User: What surface does this minibinder cover? Its target is an ArsR/SmtB family metalloregulator transcription factor from Chromohalobacter.

Target: MQQHSIRNIAMPINIDKLLRVVANPSRAYILDMLESRGEMNVTEINAELDLSQSALSQHLKPMRDVDAVQTRRASQTIYYRIADDPALRELIEWRRRYRR

Starting binder: SPSMFAIVTKLLLSSGVSYEETAVLLLEFFIFVPGPGEYYDEAKKALKKGESPVDIQEKYIKKNAKKMSPEELKAAKEALKAMKELAKEAKKQ

The predicted pose of the binder on its target:
């Protein structure tokens, strides 16, 4: 049986785009927060990053474009969550293993 | 079992990414995964100046080996090995 999902699952069609987007330190940190804390709105994410809202938007857009994050609208608020993609989760877990 | 670098390399190549571009992606992903953000900007600048991923990774290891855990140093050397193999394959074209 499979030991690692990334090893046995077809990667997203734009794996090179995905890697370029998630290699950015700010975006990697956002992904770590979303993975560990679940859904977060822009205000909650910004509180942890000390970035302007326009700077945060410039990070979030590429992450949406490569399907690294998903959004959900509730009333006037947009919530971000890490995409439900086993390959992405393996990459994040692998990165975290080496940052210990 | 194969390293994550070997697995990612294989997936990138099977997706049509060139040997050279695969080496760049490994550099960007590795330097920025285990290290602070300052090496991200430094590596990007070096790439724009035409430095090779192999040379950049070798300099990174030389500069930072004392600050790395054994696991981080092993991973950095595995990444370097993968980049050297990609550079070797790129020259065969």
């Amino acid at each position: 049986m499979q030991q690692h999902s990334i090893r046995n699952i077809a990667m997203p069609i734009n794996i090179d785009k995905l890697l370029r987007v998630v290699a950015n330190p700010s975006r990697a940190y956002i992904l770590d927060m979303l993975e560990s804390r679940g859904e977060m709105n822009v205000t909650e994410i910004n509180a942890e990053l000390d970035l302007s809202q326009s700077a945060l938007s410039q990070h979030l857009k590429p992450m949406r474009d490569v399907d690294a994050v998903q959004t959900r609208r509730a009333s006037q608020t947009i919530y971000y969550r890490i995409a439900d993609d086993p390959a992405l989760r393996e990459l994040i877990e692998w990165r975290r293993r080496y940052r210990r | 079992s194969p390293s994550m670098f070997a697995i990612v390399t294989k997936l990138l190549l099977s997706s049509g990414v060139s040997y050279e571009e695969t080496a760049v992606l490994l550099l960007e992903f590795f330097i920025f995964v285990p290290g602070p953000g300052e090496y991200y900007d430094e590596a990007k600048k070096a790439l724009k100046k035409g430095e090779s991923p192999v040379d950049i990774q070798e300099k990174y290891i030389k500069k930072n080996a004392k600050k790395m855990s054994p696991e981080e140093l092993k991973a950095a050397k595995e990444a370097l090995k993968a980049m050297k193999e990609l550079a070797k394959e790129a020259k065969k074209q």

Reply: It covers a mostly helical surface, where target Ile15, Leu19, Ala23, Leu91, Trp94 and Tyr98 offer nonpolar contact beside charged Asp16 and Arg20. All structures and outcomes here are computed predictions of binding, not measurements.

User: Call the best binder so far the parent sequence. What does p.Leu12Glu/p.Val33Glu/p.Gly35Glu do to it?

Reply: The predicted effect is strongly negative, and the binder cannot be placed reliably. Leu12 originally meets target Ile15, Asp16 and Leu19, and Val33 meets target Arg95. A carboxylate near Asp16 and those nonpolar groups is plausibly costly, but no edit is isolated.

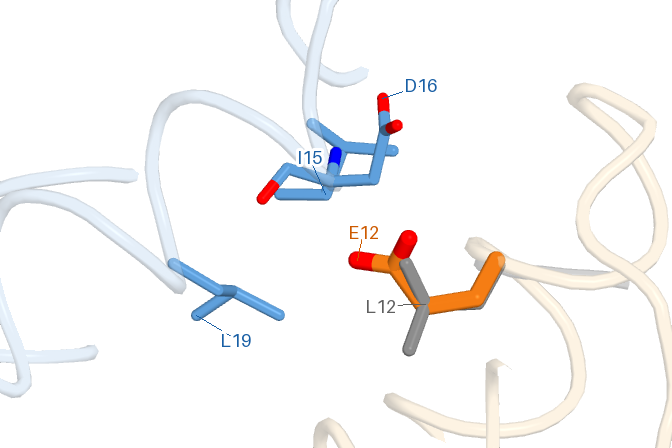
Edit p.Leu12Glu overlaid on the parent pose, with the old side chain gray, the new orange, and target Ile15, Asp16 and Leu19 blue. In every panel, a dashed line is a polar contact in that particular model; only those that persist from model to model count as bonds in the text.

User: And p.Leu25Asn?

Reply: The modelled interface deteriorates sharply. Leu25 lies against target Asp16 and Arg20, whereas the mutant has no dependable arrangement. Burying an amide without suitable hydrogen-bond partners may be the cost.

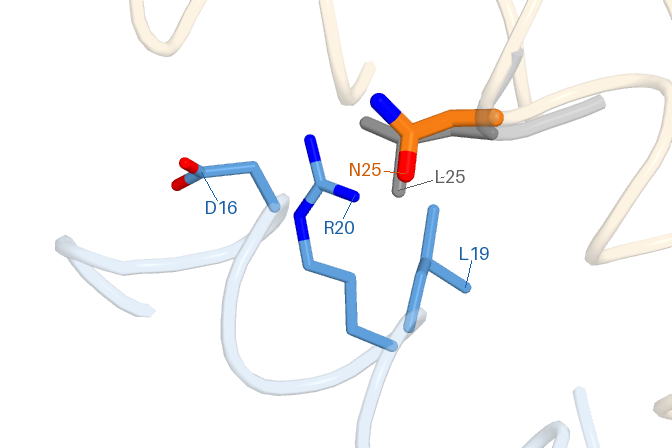
Edit p.Leu25Asn overlaid beside target Asp16, Leu19 and Arg20.

User: What about p.Met4Pro?

Reply: It is predicted to improve binding greatly and is carried forward. In helix 1, Met4 touches target Trp94, while proline reaches Tyr98 too. The binder shifts, bringing Ile7 and Val8 onto target Trp94 and Val8 onto target Ile15, although Phe5 and Leu12 each give up contact. Proline is often tolerated near a helix's start, and may reseat this one.

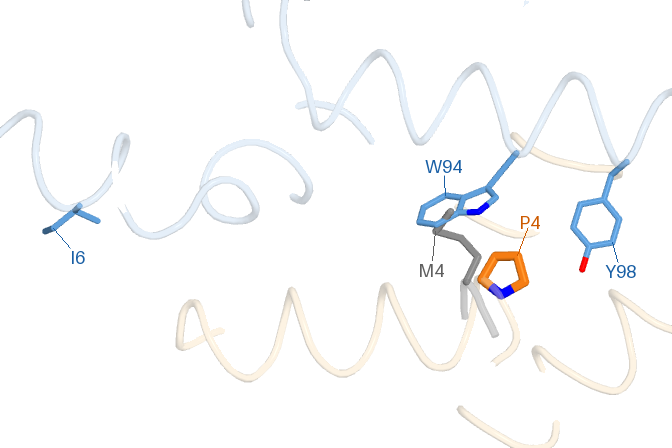
Edit p.Met4Pro with target Trp94 and Tyr98.

User: How does p.Phe32Ile/p.Glu71Arg/p.Ala75Gly fare?

Reply: This mutant underperforms badly in silico. Phe32, in helix 2, nestles among target Val22, Ala28, Leu31, Leu91 and Arg95; in the shifted pose, isoleucine holds none of them. Arg71 reaches target Arg97, but Gly75 only grazes target Tyr98. Emptying the ring's pocket is a likely contributor.

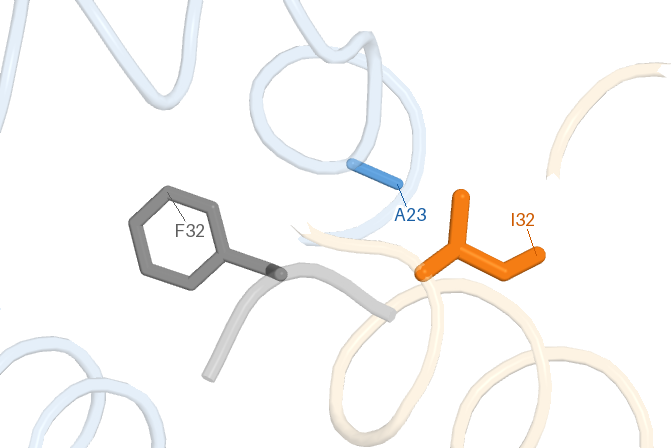
Edit p.Phe32Ile overlaid near target Ala23.

User: And p.Leu25Phe/p.Phe32Ile/p.Tyr40Phe?

Reply: The calculation strongly disfavors it, finding no trustworthy placement. Besides losing the Phe32 ring, it adds bulk beside target Leu19 and removes a hydroxyl near target Asn24. These effects cannot be separated.

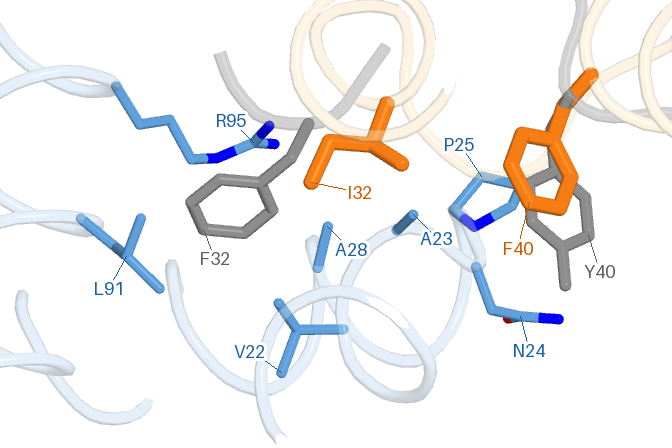
Edits p.Phe32Ile/p.Tyr40Phe overlaid among target Val22, Asn24, Pro25 and Leu91.

User: What happens with p.Ile7Arg/p.Phe29Met/p.Phe32Tyr?

Reply: It is predicted to impair binding severely, leaving the pose uncertain. Ile7 and Phe29 normally share target Trp94. Charge and flexibility there, or a hydroxyl in Phe32's largely nonpolar pocket, could each disturb the fit.

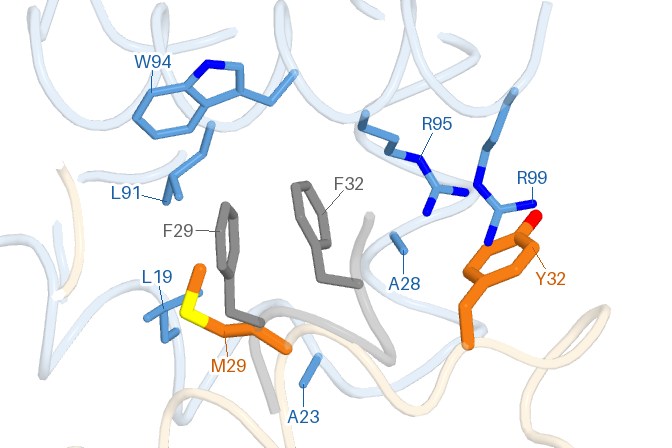
Edits p.Phe29Met/p.Phe32Tyr overlaid among target Leu19, Leu91, Trp94 and Arg95.

User: And p.Leu11Arg?

Reply: The predicted effect is very negative. Leu11 only brushes target Ile15; arginine rests against target Ile15 and Ala87 without a salt bridge. The binder moves, parting Ile7 from target Trp94 and Phe32 from target Leu31, so accommodating arginine seems to cost packing elsewhere.

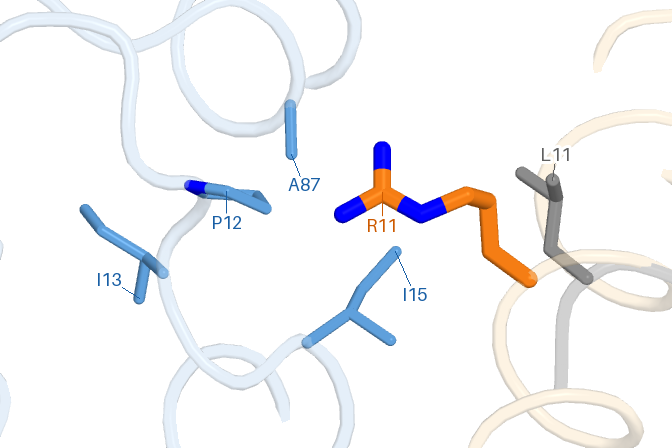
Edit p.Leu11Arg with target Ile15 and Ala87.

User: What of p.Pro4Phe/p.Glu28Phe/p.Pro34Phe?

Reply: The modelled interface deteriorates. Phe4 and Phe28 keep their predecessors' partners, and Phe34 leans more fully on target Tyr98. However, Ile7, Val8 and Phe32 lose target Trp94, Ile15 and Leu31, respectively, suggesting that the added bulk unsettles neighbouring contacts.

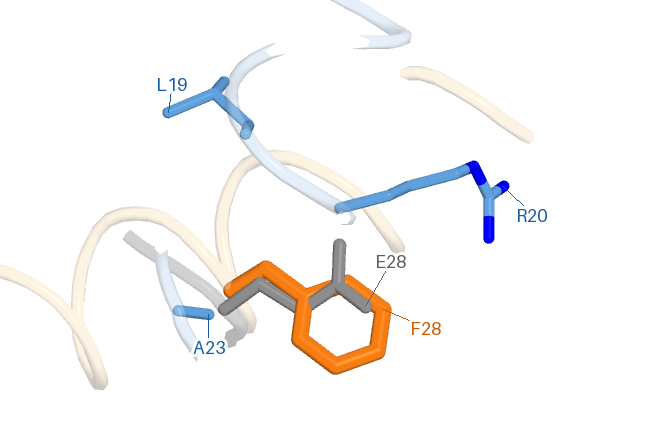
Edit p.Glu28Phe with target Leu19, Arg20 and Ala23.

User: And p.Phe5Tyr/p.Glu21His?

Reply: It is heavily disfavored by the calculation, with no reliable docking. Phe5 hardly reaches target Tyr98, but Glu21 forms a salt bridge with target Arg20. Mostly neutral histidine would replace that poorly, though either edit could contribute.

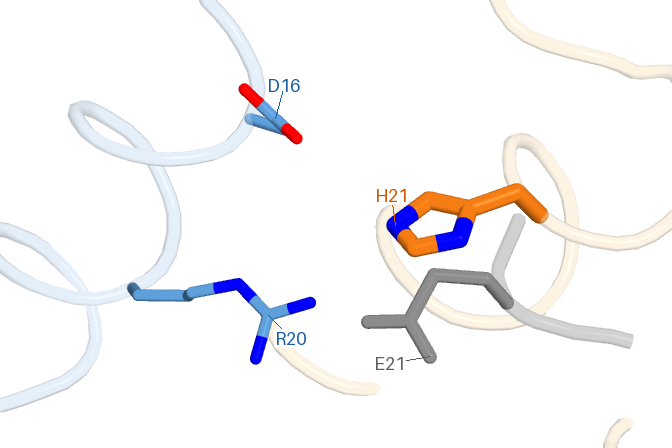
Edit p.Glu21His with target Asp16 and Arg20.

User: What does p.Tyr40Ser do?

Reply: The mutant underperforms by a wide margin in silico. Tyr40, in helix 3, covers target Ala23, Asn24 and Pro25, while serine merely skims Ala23. Gly35 also loses its backbone hydrogen bond to target Arg99. Serine appears too small to cover this patch.

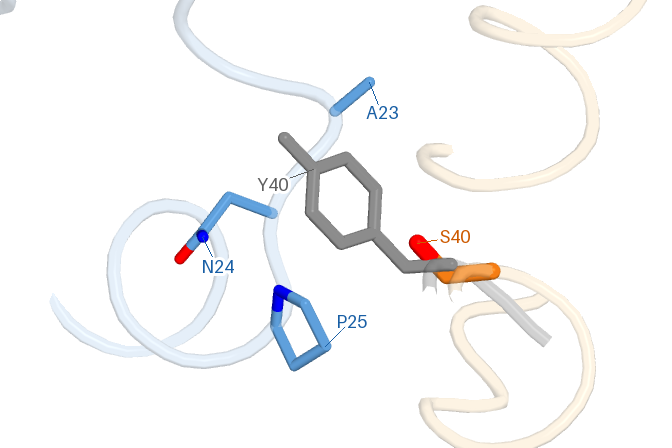
Edit p.Tyr40Ser with target Ala23, Asn24 and Pro25.

User: And p.Phe30Tyr/p.Pro36Leu/p.Ala75Leu?

Reply: The modelled interface improves, and all three edits join the parent sequence. Positions 30 and 36 make no consistent target contact before or after. In helix 5, Leu75 keeps alanine's contact with target Tyr98, perhaps covering more of the ring. Nearby Glu72 gains a salt bridge to target Arg100, while Gly35 loses its bond to target Arg99. No single edit can be credited.

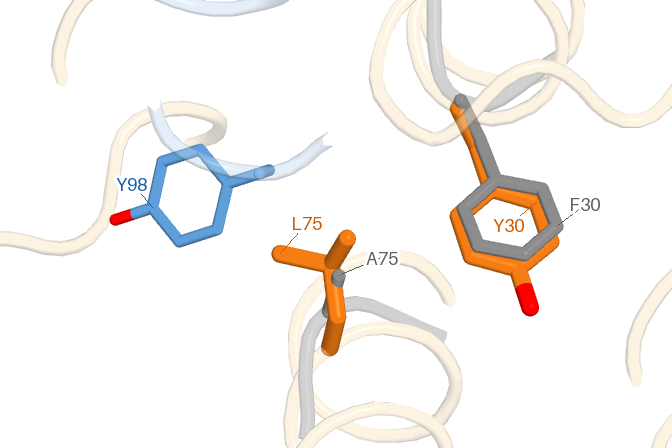
Edits p.Phe30Tyr/p.Ala75Leu with target Tyr98.

User: How about p.Pro4Ile/p.Phe29Tyr?

Reply: The predicted effect is strongly negative, and the pose is unresolved. The mutant replaces the proline beside target Trp94 and Tyr98, and adds a hydroxyl where Phe29 meets target Leu19, Leu91 and Trp94. Either could spoil the nonpolar fit.

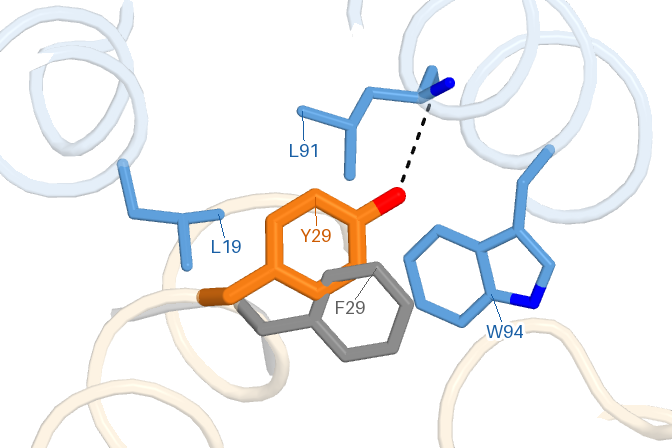
Edit p.Phe29Tyr with target Leu19, Leu91 and Trp94.

User: And p.Glu28Tyr?

Reply: It is predicted to impair binding greatly. Glu28 touches target Ala23, but tyrosine finds no lasting partner. The binder shifts, separating Phe32 from target Ala23 and Glu72 from target Arg100. The ring may fit poorly in this parent sequence.

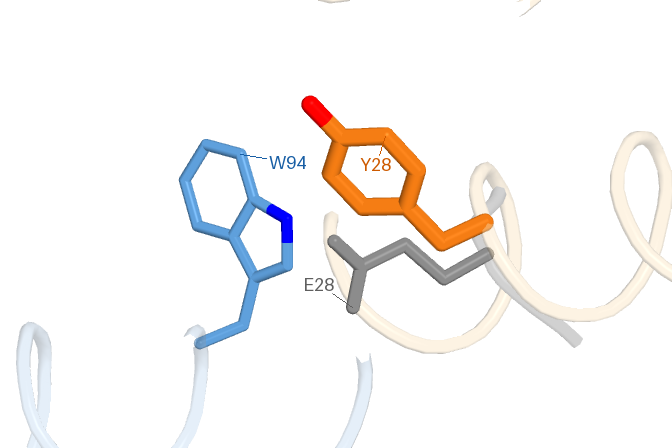
Edit p.Glu28Tyr overlaid with target Trp94.

User: What about p.Phe32Arg?

Reply: The modelled interface deteriorates drastically, and no credible complex emerges. Phe32's pocket is lined by target Val22, Ala23, Ala28, Leu31 and Leu91, with target Arg95 alongside. Arginine would probably bury one positive charge next to another.

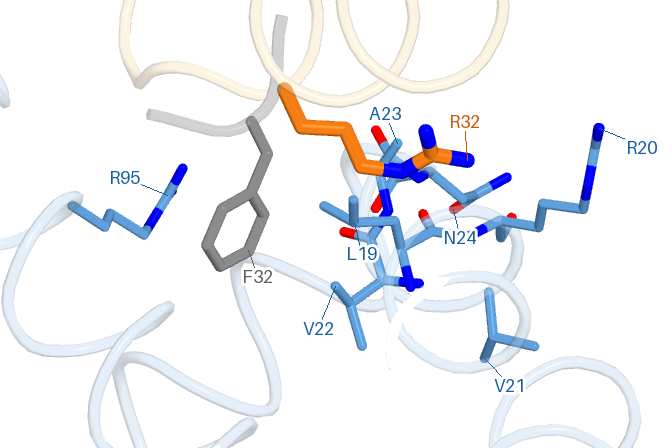
Edit p.Phe32Arg overlaid beside target Val22, Ala23 and Arg95.

User: And p.Leu11Arg/p.Phe29Leu?

Reply: This mutant outperforms the parent sequence in silico and replaces it. Arg11 now forms a salt bridge with target Glu90. Leu29 keeps target Leu19 but releases Leu91 and Trp94. Gly35 gains a backbone hydrogen bond to target Arg100, while Glu72 loses its salt bridge and Pro4 leaves target Tyr98. Since arginine alone is disfavored in an earlier background, the smaller residue at 29 may help it reach its partner.

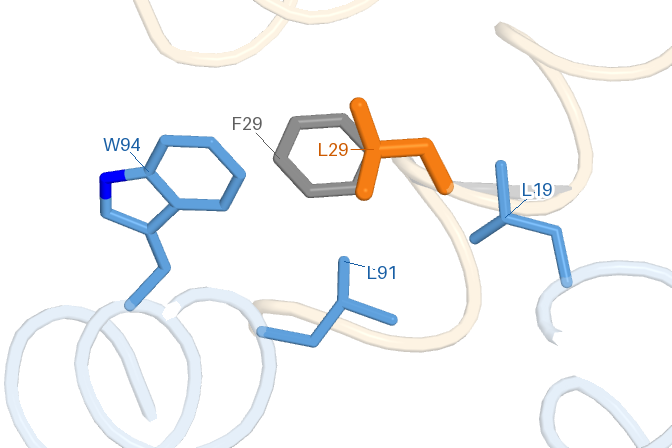
Edit p.Phe29Leu with target Leu19, Leu91 and Trp94.

User: What does p.Val33Ile do?

Reply: The predicted effect is about neutral, so valine stays. Both side chains lie against target Trp94 and Tyr98. The extra carbon brings no new partner, and Gly35 and Glu38 lose polar links to target Arg100 at little apparent cost.

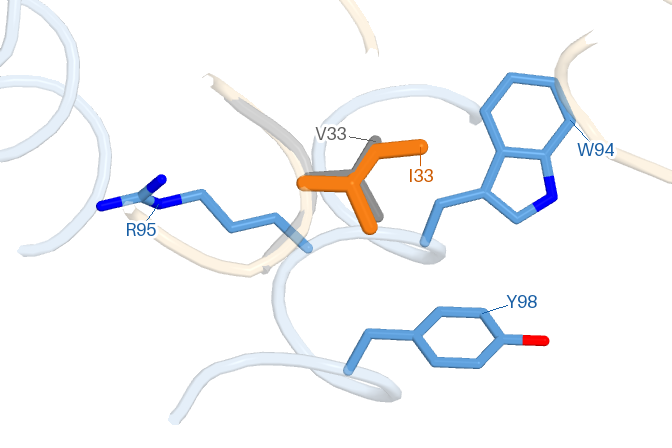
Edit p.Val33Ile with target Trp94, Arg95 and Tyr98.

User: And p.Leu29Phe/p.Leu75Ala?

Reply: The calculation strongly disfavors it. Phe29 regains target Trp94, Pro4 regains target Tyr98, and Ala75 still touches that tyrosine, although Gly35 loses its bond to target Arg100. These contacts hardly explain so large a drop. Arg11 again fares poorly alongside Phe29 and Ala75, suggesting that it depends on one or both leucines.

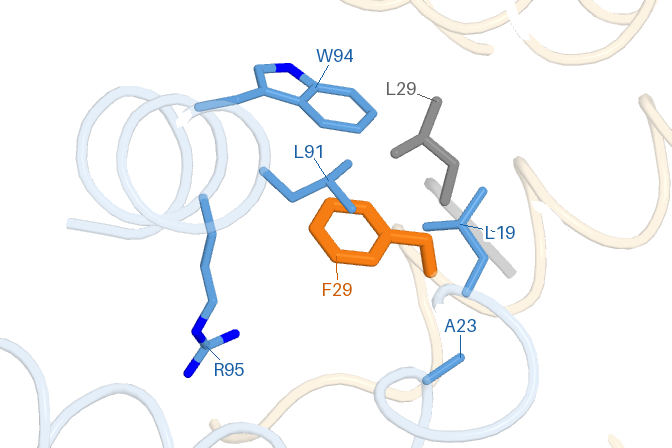
Edit p.Leu29Phe with target Leu19, Leu91 and Trp94.

User: How does p.Leu25Ala fare?

Reply: The modelled interface holds about level, and the edit is not kept. Alanine retains target Asp16 but loses Leu19 and Arg20. Binder Glu28 takes up both, and Leu29 reaches target Trp94. This apparent compensation suggests that asparagine's problem is polarity more than size, though the backgrounds differ.

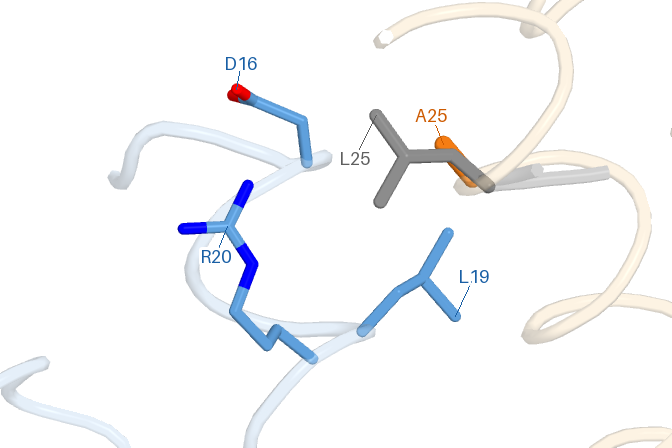
Edit p.Leu25Ala with target Asp16, Leu19 and Arg20.

User: And p.Glu28Tyr/p.Val33Ile/p.Tyr39Leu?

Reply: It roughly matches the parent sequence in silico and is not adopted. Tyr28 keeps target Ala23, Ile33 keeps target Trp94 and Tyr98, and position 39 remains without a regular partner. Tyrosine at 28 is therefore tolerated here, perhaps through the accompanying edits or the inherited Arg11 and Leu29.

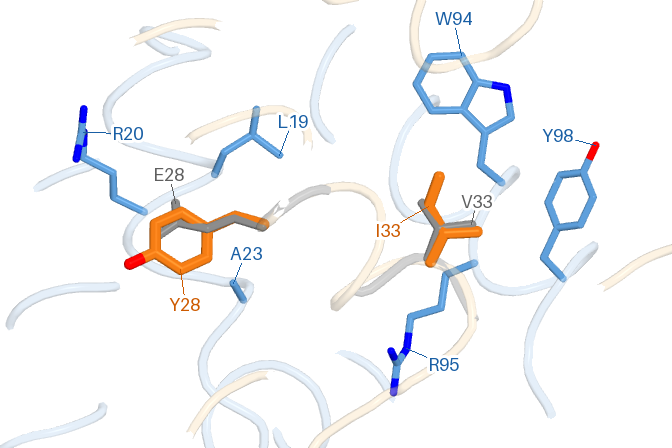
Edits p.Glu28Tyr/p.Val33Ile with target Ala23, Trp94 and Tyr98.

User: Which design comes out best?

Reply: The one carrying p.Met4Pro/p.Leu11Arg/p.Phe29Leu/p.Phe30Tyr/p.Pro36Leu/p.Ala75Leu, which far outperforms the start in silico and has a confidently modelled interface.

Its sequence: SPSPFAIVTKRLLSSGVSYEETAVLLLELYIFVPGLGEYYDEAKKALKKGESPVDIQEKYIKKNAKKMSPEELKLAKEALKAMKELAKEAKKQ

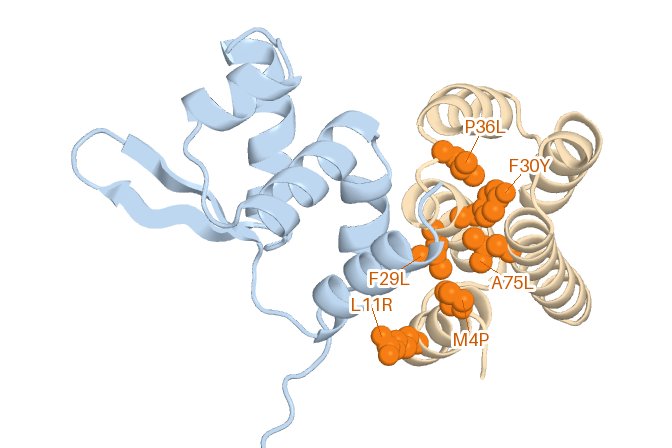
The whole complex, with the target pale blue, the binder pale orange, and side chains that differ from the start as orange spheres.

User: What does this target want from a binder?

Reply: The predictions favor a nonpolar centre: phenylalanine at binder position 32 in the pocket around target Val22, Leu31 and Leu91, and a broad side chain such as Tyr40 over target Ala23 to Pro25. Binder Pro4, Ile7, Val8 and Val33 surround target Trp94, Leu12 covers target Ile15, and Leu75 meets target Tyr98. Leucine or alanine serves at 25, and valine or isoleucine at 33.

Around that centre, they favor matched charges: binder Glu21 with target Arg20, Glu38 with target Arg100, and Arg11 with target Glu90, the last favored only alongside Leu29 and Leu75. They argue against charge at 32, asparagine at 25 and serine at 40. Extra aromatic bulk at the interface brings no predicted gain, and edits at 11 and 28 need judging together with the rest of the sequence.